The target was a type II toxin-antitoxin system RelE/ParE family toxin.

Target sequence: MRIFKNAWFERFARKQKIRDEMLREAVRRAERGLIDADLGGGVIKQRVARPGQGRAGGYRTLILYCQRHRAFFVYGFAKNQQANISDEEEAAFKKAARHVLKLTDEQLYALILKGQFSEVEHDGETVS

Starting nanobody, numbered sequentially along the chain: EVQLVESGGGLVQAGGFLRLSCELRGSTSDGYPYAWFRQAPGKEREFVAGMLGHLLTAEFVKGRFTISRDNAKSTVYLQMSSLKPEDTAIYFCARGGEDGGITSASSYDYWGRGTQVTVSS

All structures and outcomes described here were predicted by computation, and none was tested in the laboratory.

The first round made the edit I102P in the binder's CDR3, and predicted affinity fell sharply. The isoleucine had rested against target Y75 while its backbone hydrogen-bonded to target E89. The variant could not be placed reliably on the target. Proline lacks an amide hydrogen and restricts the backbone, so it may have disturbed both interactions. The starting design remained the parent.

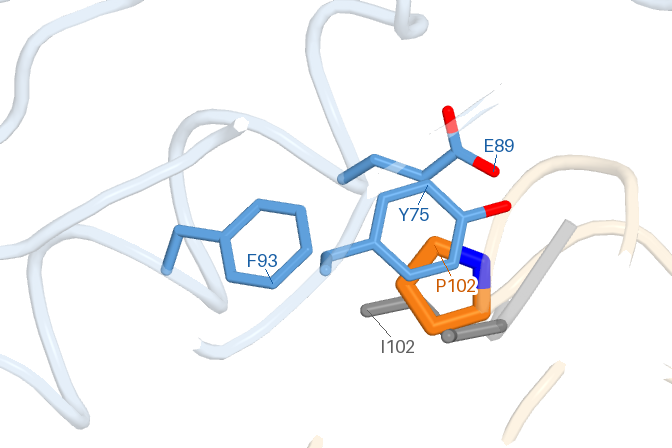
I102P near target Y75, E89 and F93, with the old side chain gray, the new one orange and target residues blue. Throughout, dashed lines are the polar contacts of just the one model drawn; the description keeps to bonds found in a majority of the models.

L56Y in CDR2, paired with E98D in CDR3, came out far behind in the prediction. Binder L56 had only grazed target Y65 and A96, and E98 had lain against target R11. No dependable binding geometry emerged, so the effects of the bulkier ring and the shorter acid could not be separated.

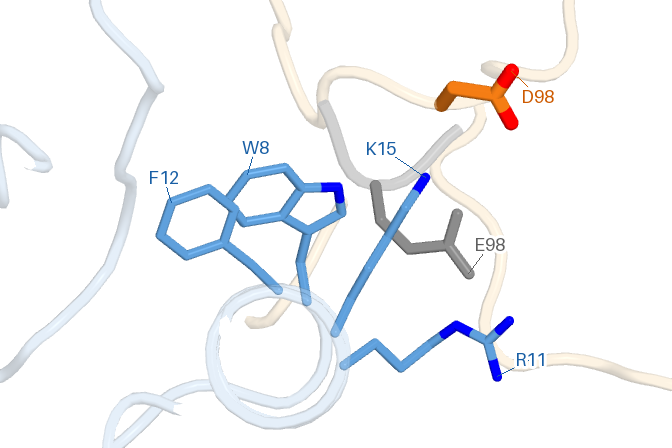
E98D, overlaid on the parent's pose, with target W8, R11, F12 and K15.

With A58L in CDR2, predicted affinity rose. The alanine had scarcely reached target K95, whereas leucine settled against E89 and A92 on a target helix, probably covering surface that a methyl group left open. Elsewhere, binder Y32 and D99 gained hydrogen bonds to target R11 and Q16 respectively, and binder L55 met target H99. This design became the parent.

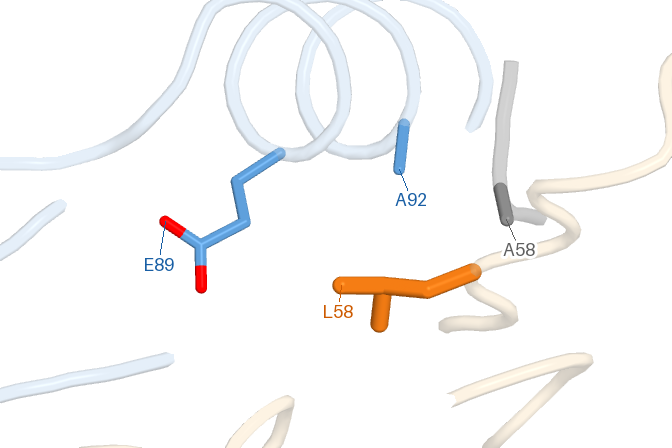
A58L beside target E89 and A92, with the earlier binder overlaid on the new pose.

The CDR3 edit T103P gave a much lower predicted affinity. Threonine had leaned on target E89, and the variant had no trustworthy placement. As at neighbouring position 102, proline may have been incompatible with the loop's bound shape.

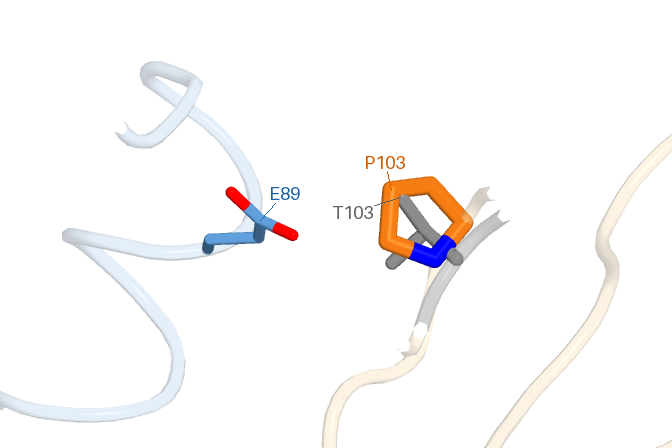
T103P, overlaid on the parent's pose, with target E89.

The next round combined D99R and G100S in CDR3, and the pair came out ahead in the prediction. Binder D99 had formed a salt bridge with target K15 and hydrogen bonds with Q16 and Q81; arginine gave these up and merely brushed target W8. At binder position 100, a backbone hydrogen bond to target Q81 gave way to a serine that nestled against target Y75 and F77 and hydrogen-bonded to the backbone of G76. A close fit to this strand may have outweighed the lost polar contacts, though this round alone could not apportion the credit. Both edits were carried forward.

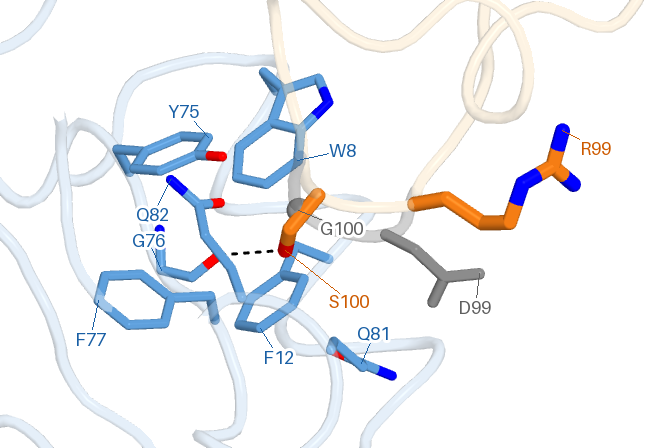
D99R and G100S with target W8, Y75, G76, F77 and Q81.

Predicted affinity rose with G53T in CDR2. Glycine had made no lasting contact, while threonine reached target N6, suggesting that a small side chain filled unused space. The parent now carried A58L, D99R, G100S and G53T.

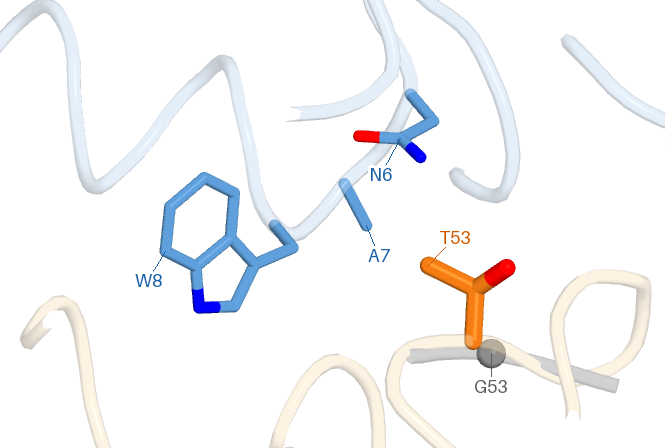
G53T with target N6, A7 and W8.

L58I in CDR2 and S104R in CDR3 together left predicted affinity about level. Isoleucine kept the contacts with target E89 and A92 but lost one with E88, which leucine had acquired in the fifth round. Binder R104 hydrogen-bonded to the backbone of target Q81, where serine had had no steady partner. A loss and a gain may have cancelled, or both may have mattered little. Neither edit was kept.

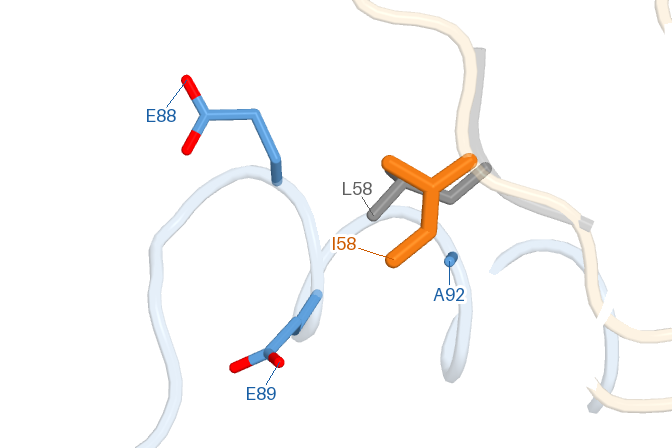
L58I with target E88, E89 and A92.

The reversion S100G put the design far behind the parent in the prediction. Glycine only skimmed target Y75, G76, F77 and nearby residues, and the hydrogen bond to G76 disappeared. Binder E98 gained a salt bridge with target R11 and a contact with F12, but these did not compensate. This single edit showed that the parent depended on the serine, while leaving the value of D99R open.

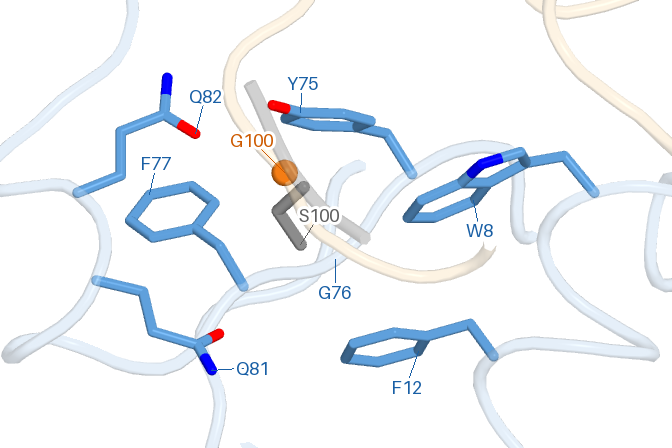
S100G with target W8, Y75, G76, F77 and Q82.

For E98W in CDR3, predicted affinity was lower. Glutamate had lain along target R11 and K15; tryptophan retained both and added W8 and F12. The wider contact brought no benefit, perhaps because a bulky neutral ring suited these two basic residues less well than a flexible acid.

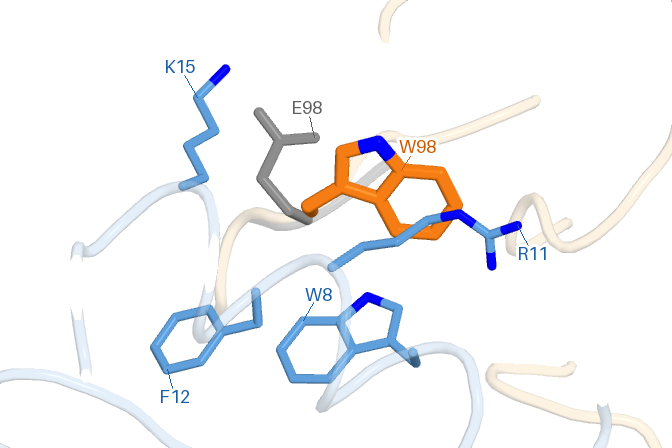
E98W with target W8, R11, F12 and K15.

When L58I was combined with I102V, predicted affinity fell steeply. Binder position 58 again lost target E88, valine still touched target Y75, and binder D30 gained a hydrogen bond to target Q116. Looser packing at both edited sites was plausible, but the contacts did not account for so large a fall.

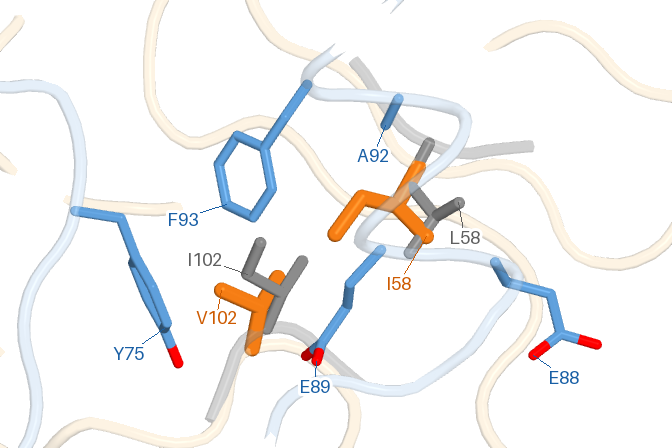
L58I and I102V with target Y75, E88, E89, A92 and F93.

I102V alone came out behind in the prediction, though by less than the pair. Both side chains met target Y75, but valine is one carbon smaller and probably covered the ring less fully. The comparison also implied that L58I had carried a cost alongside valine.

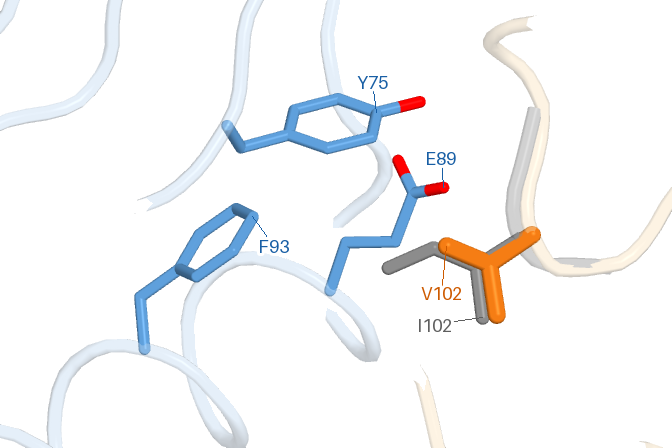
I102V with target Y75, E89 and F93.

Pairing I102V with T103S gave a far lower predicted affinity than the parent's. Valine stayed on target Y75, but binder position 103 lost its faint touch on target E89, and binder L55 parted from target V100. Trimming adjacent CDR3 residues may have shifted the nanobody enough to affect CDR2.

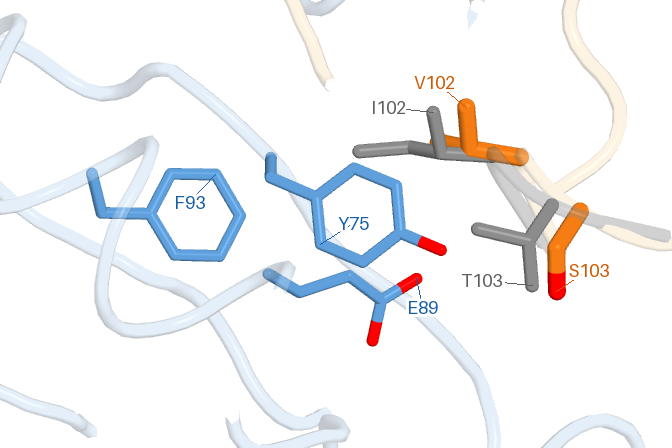
I102V and T103S with target Y75, E89 and F93.

In CDR1, Y32L left predicted affinity essentially unchanged. Leucine lay against target R11 as tyrosine had, so this contact did not appear to need an aromatic ring or a hydroxyl. The parent was retained.

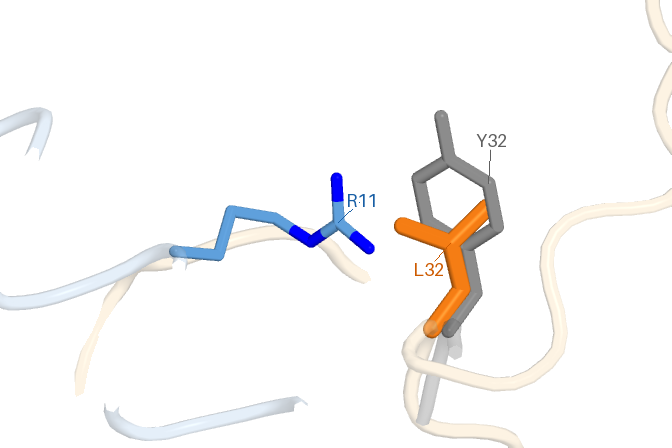
Y32L with target R11.

T103S by itself came out even with the parent in the prediction and was not adopted. Only the marginal contact with target E89 disappeared. Threonine's methyl group thus seemed dispensable beside binder I102, although removing it had deepened the loss beside V102.

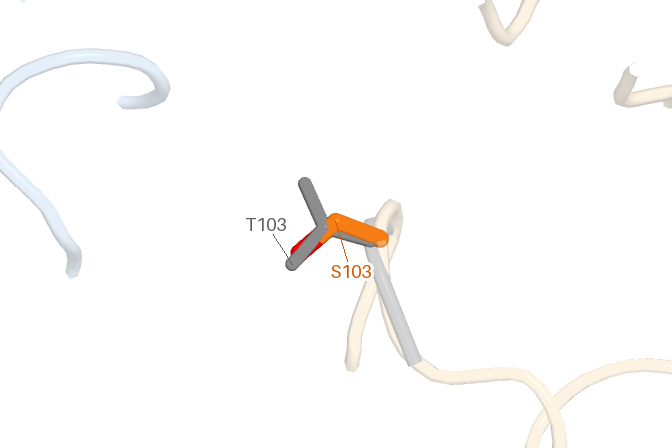
T103S, with no target residue near enough to be drawn.

Predicted affinity dropped sharply with the CDR2 edits L52V and L58Y. Binder L52 had spanned target W8 and Y75, whereas the shorter valine reached only W8. The new tyrosine kept target A92 and gained F93, but lost E88 and E89. Either change, or both, could have caused the fall.

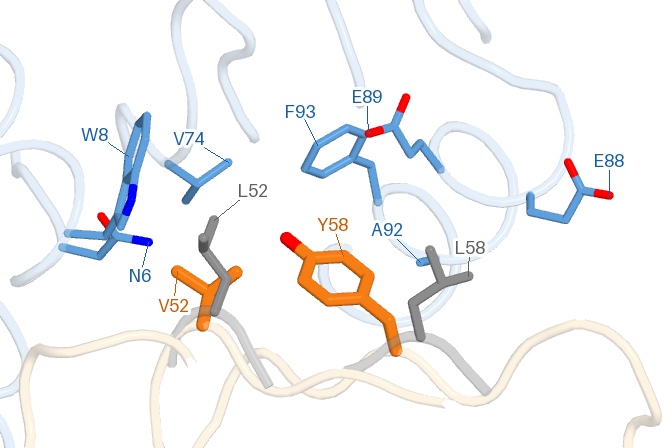
L52V and L58Y with target N6, W8, V74, E88, E89, A92 and F93.

A round joining L58I with E98P came out behind in the prediction. Isoleucine held target E88 and A92 but lost E89. Proline kept target R11 and K15 and added F12, while binder I102 came away from target Y75. The missing charge or a reshaped CDR3 may have contributed, but the proline's effect could not be separated from that of L58I.

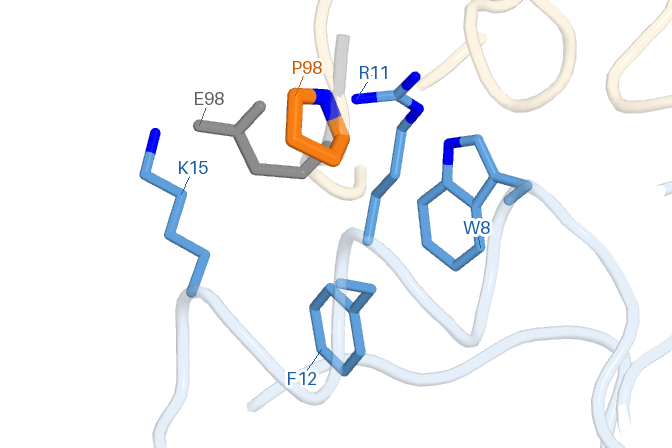
E98P with target W8, R11, F12 and K15.

With L52M in CDR2, predicted affinity fell. Methionine touched target W8 and Y75 just as leucine had, so the contacts offered no explanation. Branched leucine may have fitted these rings more snugly, with less flexibility to lose on binding.

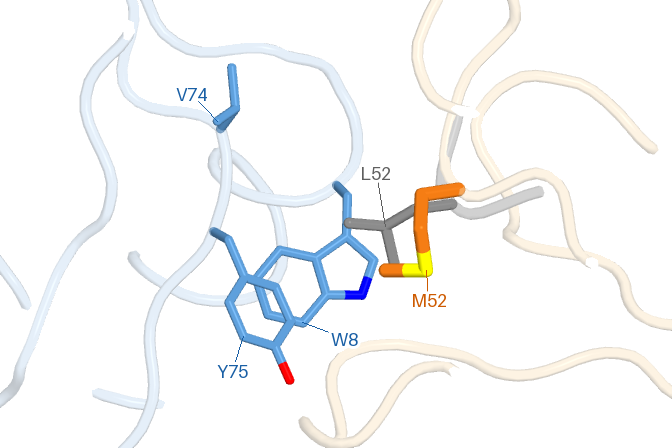
L52M with target W8, V74 and Y75.

The best design overall was the parent established in the sixth round, carrying G53T, A58L, D99R and G100S. Its predicted affinity was far higher than that of the starting nanobody, and its interface was modelled with confidence.

Final sequence: EVQLVESGGGLVQAGGFLRLSCELRGSTSDGYPYAWFRQAPGKEREFVAGMLTHLLTLEFVKGRFTISRDNAKSTVYLQMSSLKPEDTAIYFCARGGERSGITSASSYDYWGRGTQVTVSS

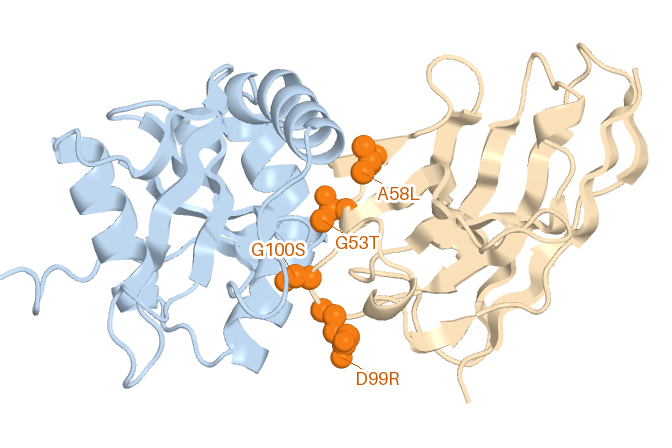
The final complex, with the target pale blue, the binder pale orange and side chains that differ from the start as orange spheres.

The predictions favored a binder that fitted closely around target W8 and the strand from Y75 to F77. On the binder, this meant leucine at 52 to span W8 and Y75, isoleucine at 102 against Y75, and a small hydrogen-bonding serine at 100 to engage the strand's backbone. They also favored threonine at 53 against target N6, leucine at 58 along the target helix bearing E88, E89 and A92, and glutamate at 98 beside target R11 and K15. Backbone hydrogen bonds from binder G31, G97 and G101 and nonpolar contacts from P33, L55 and L56 supported the modelled interface, although their individual importance was not tested.

Binder position 32 tolerated leucine, and 103 tolerated serine as long as I102 remained. The predictions disfavored proline at 102 or 103, glycine at 100, valine at 102, methionine at 52 and tryptophan at 98. Across these sites, they favored a side chain of suitable shape and chemistry over one that simply touched more of the target.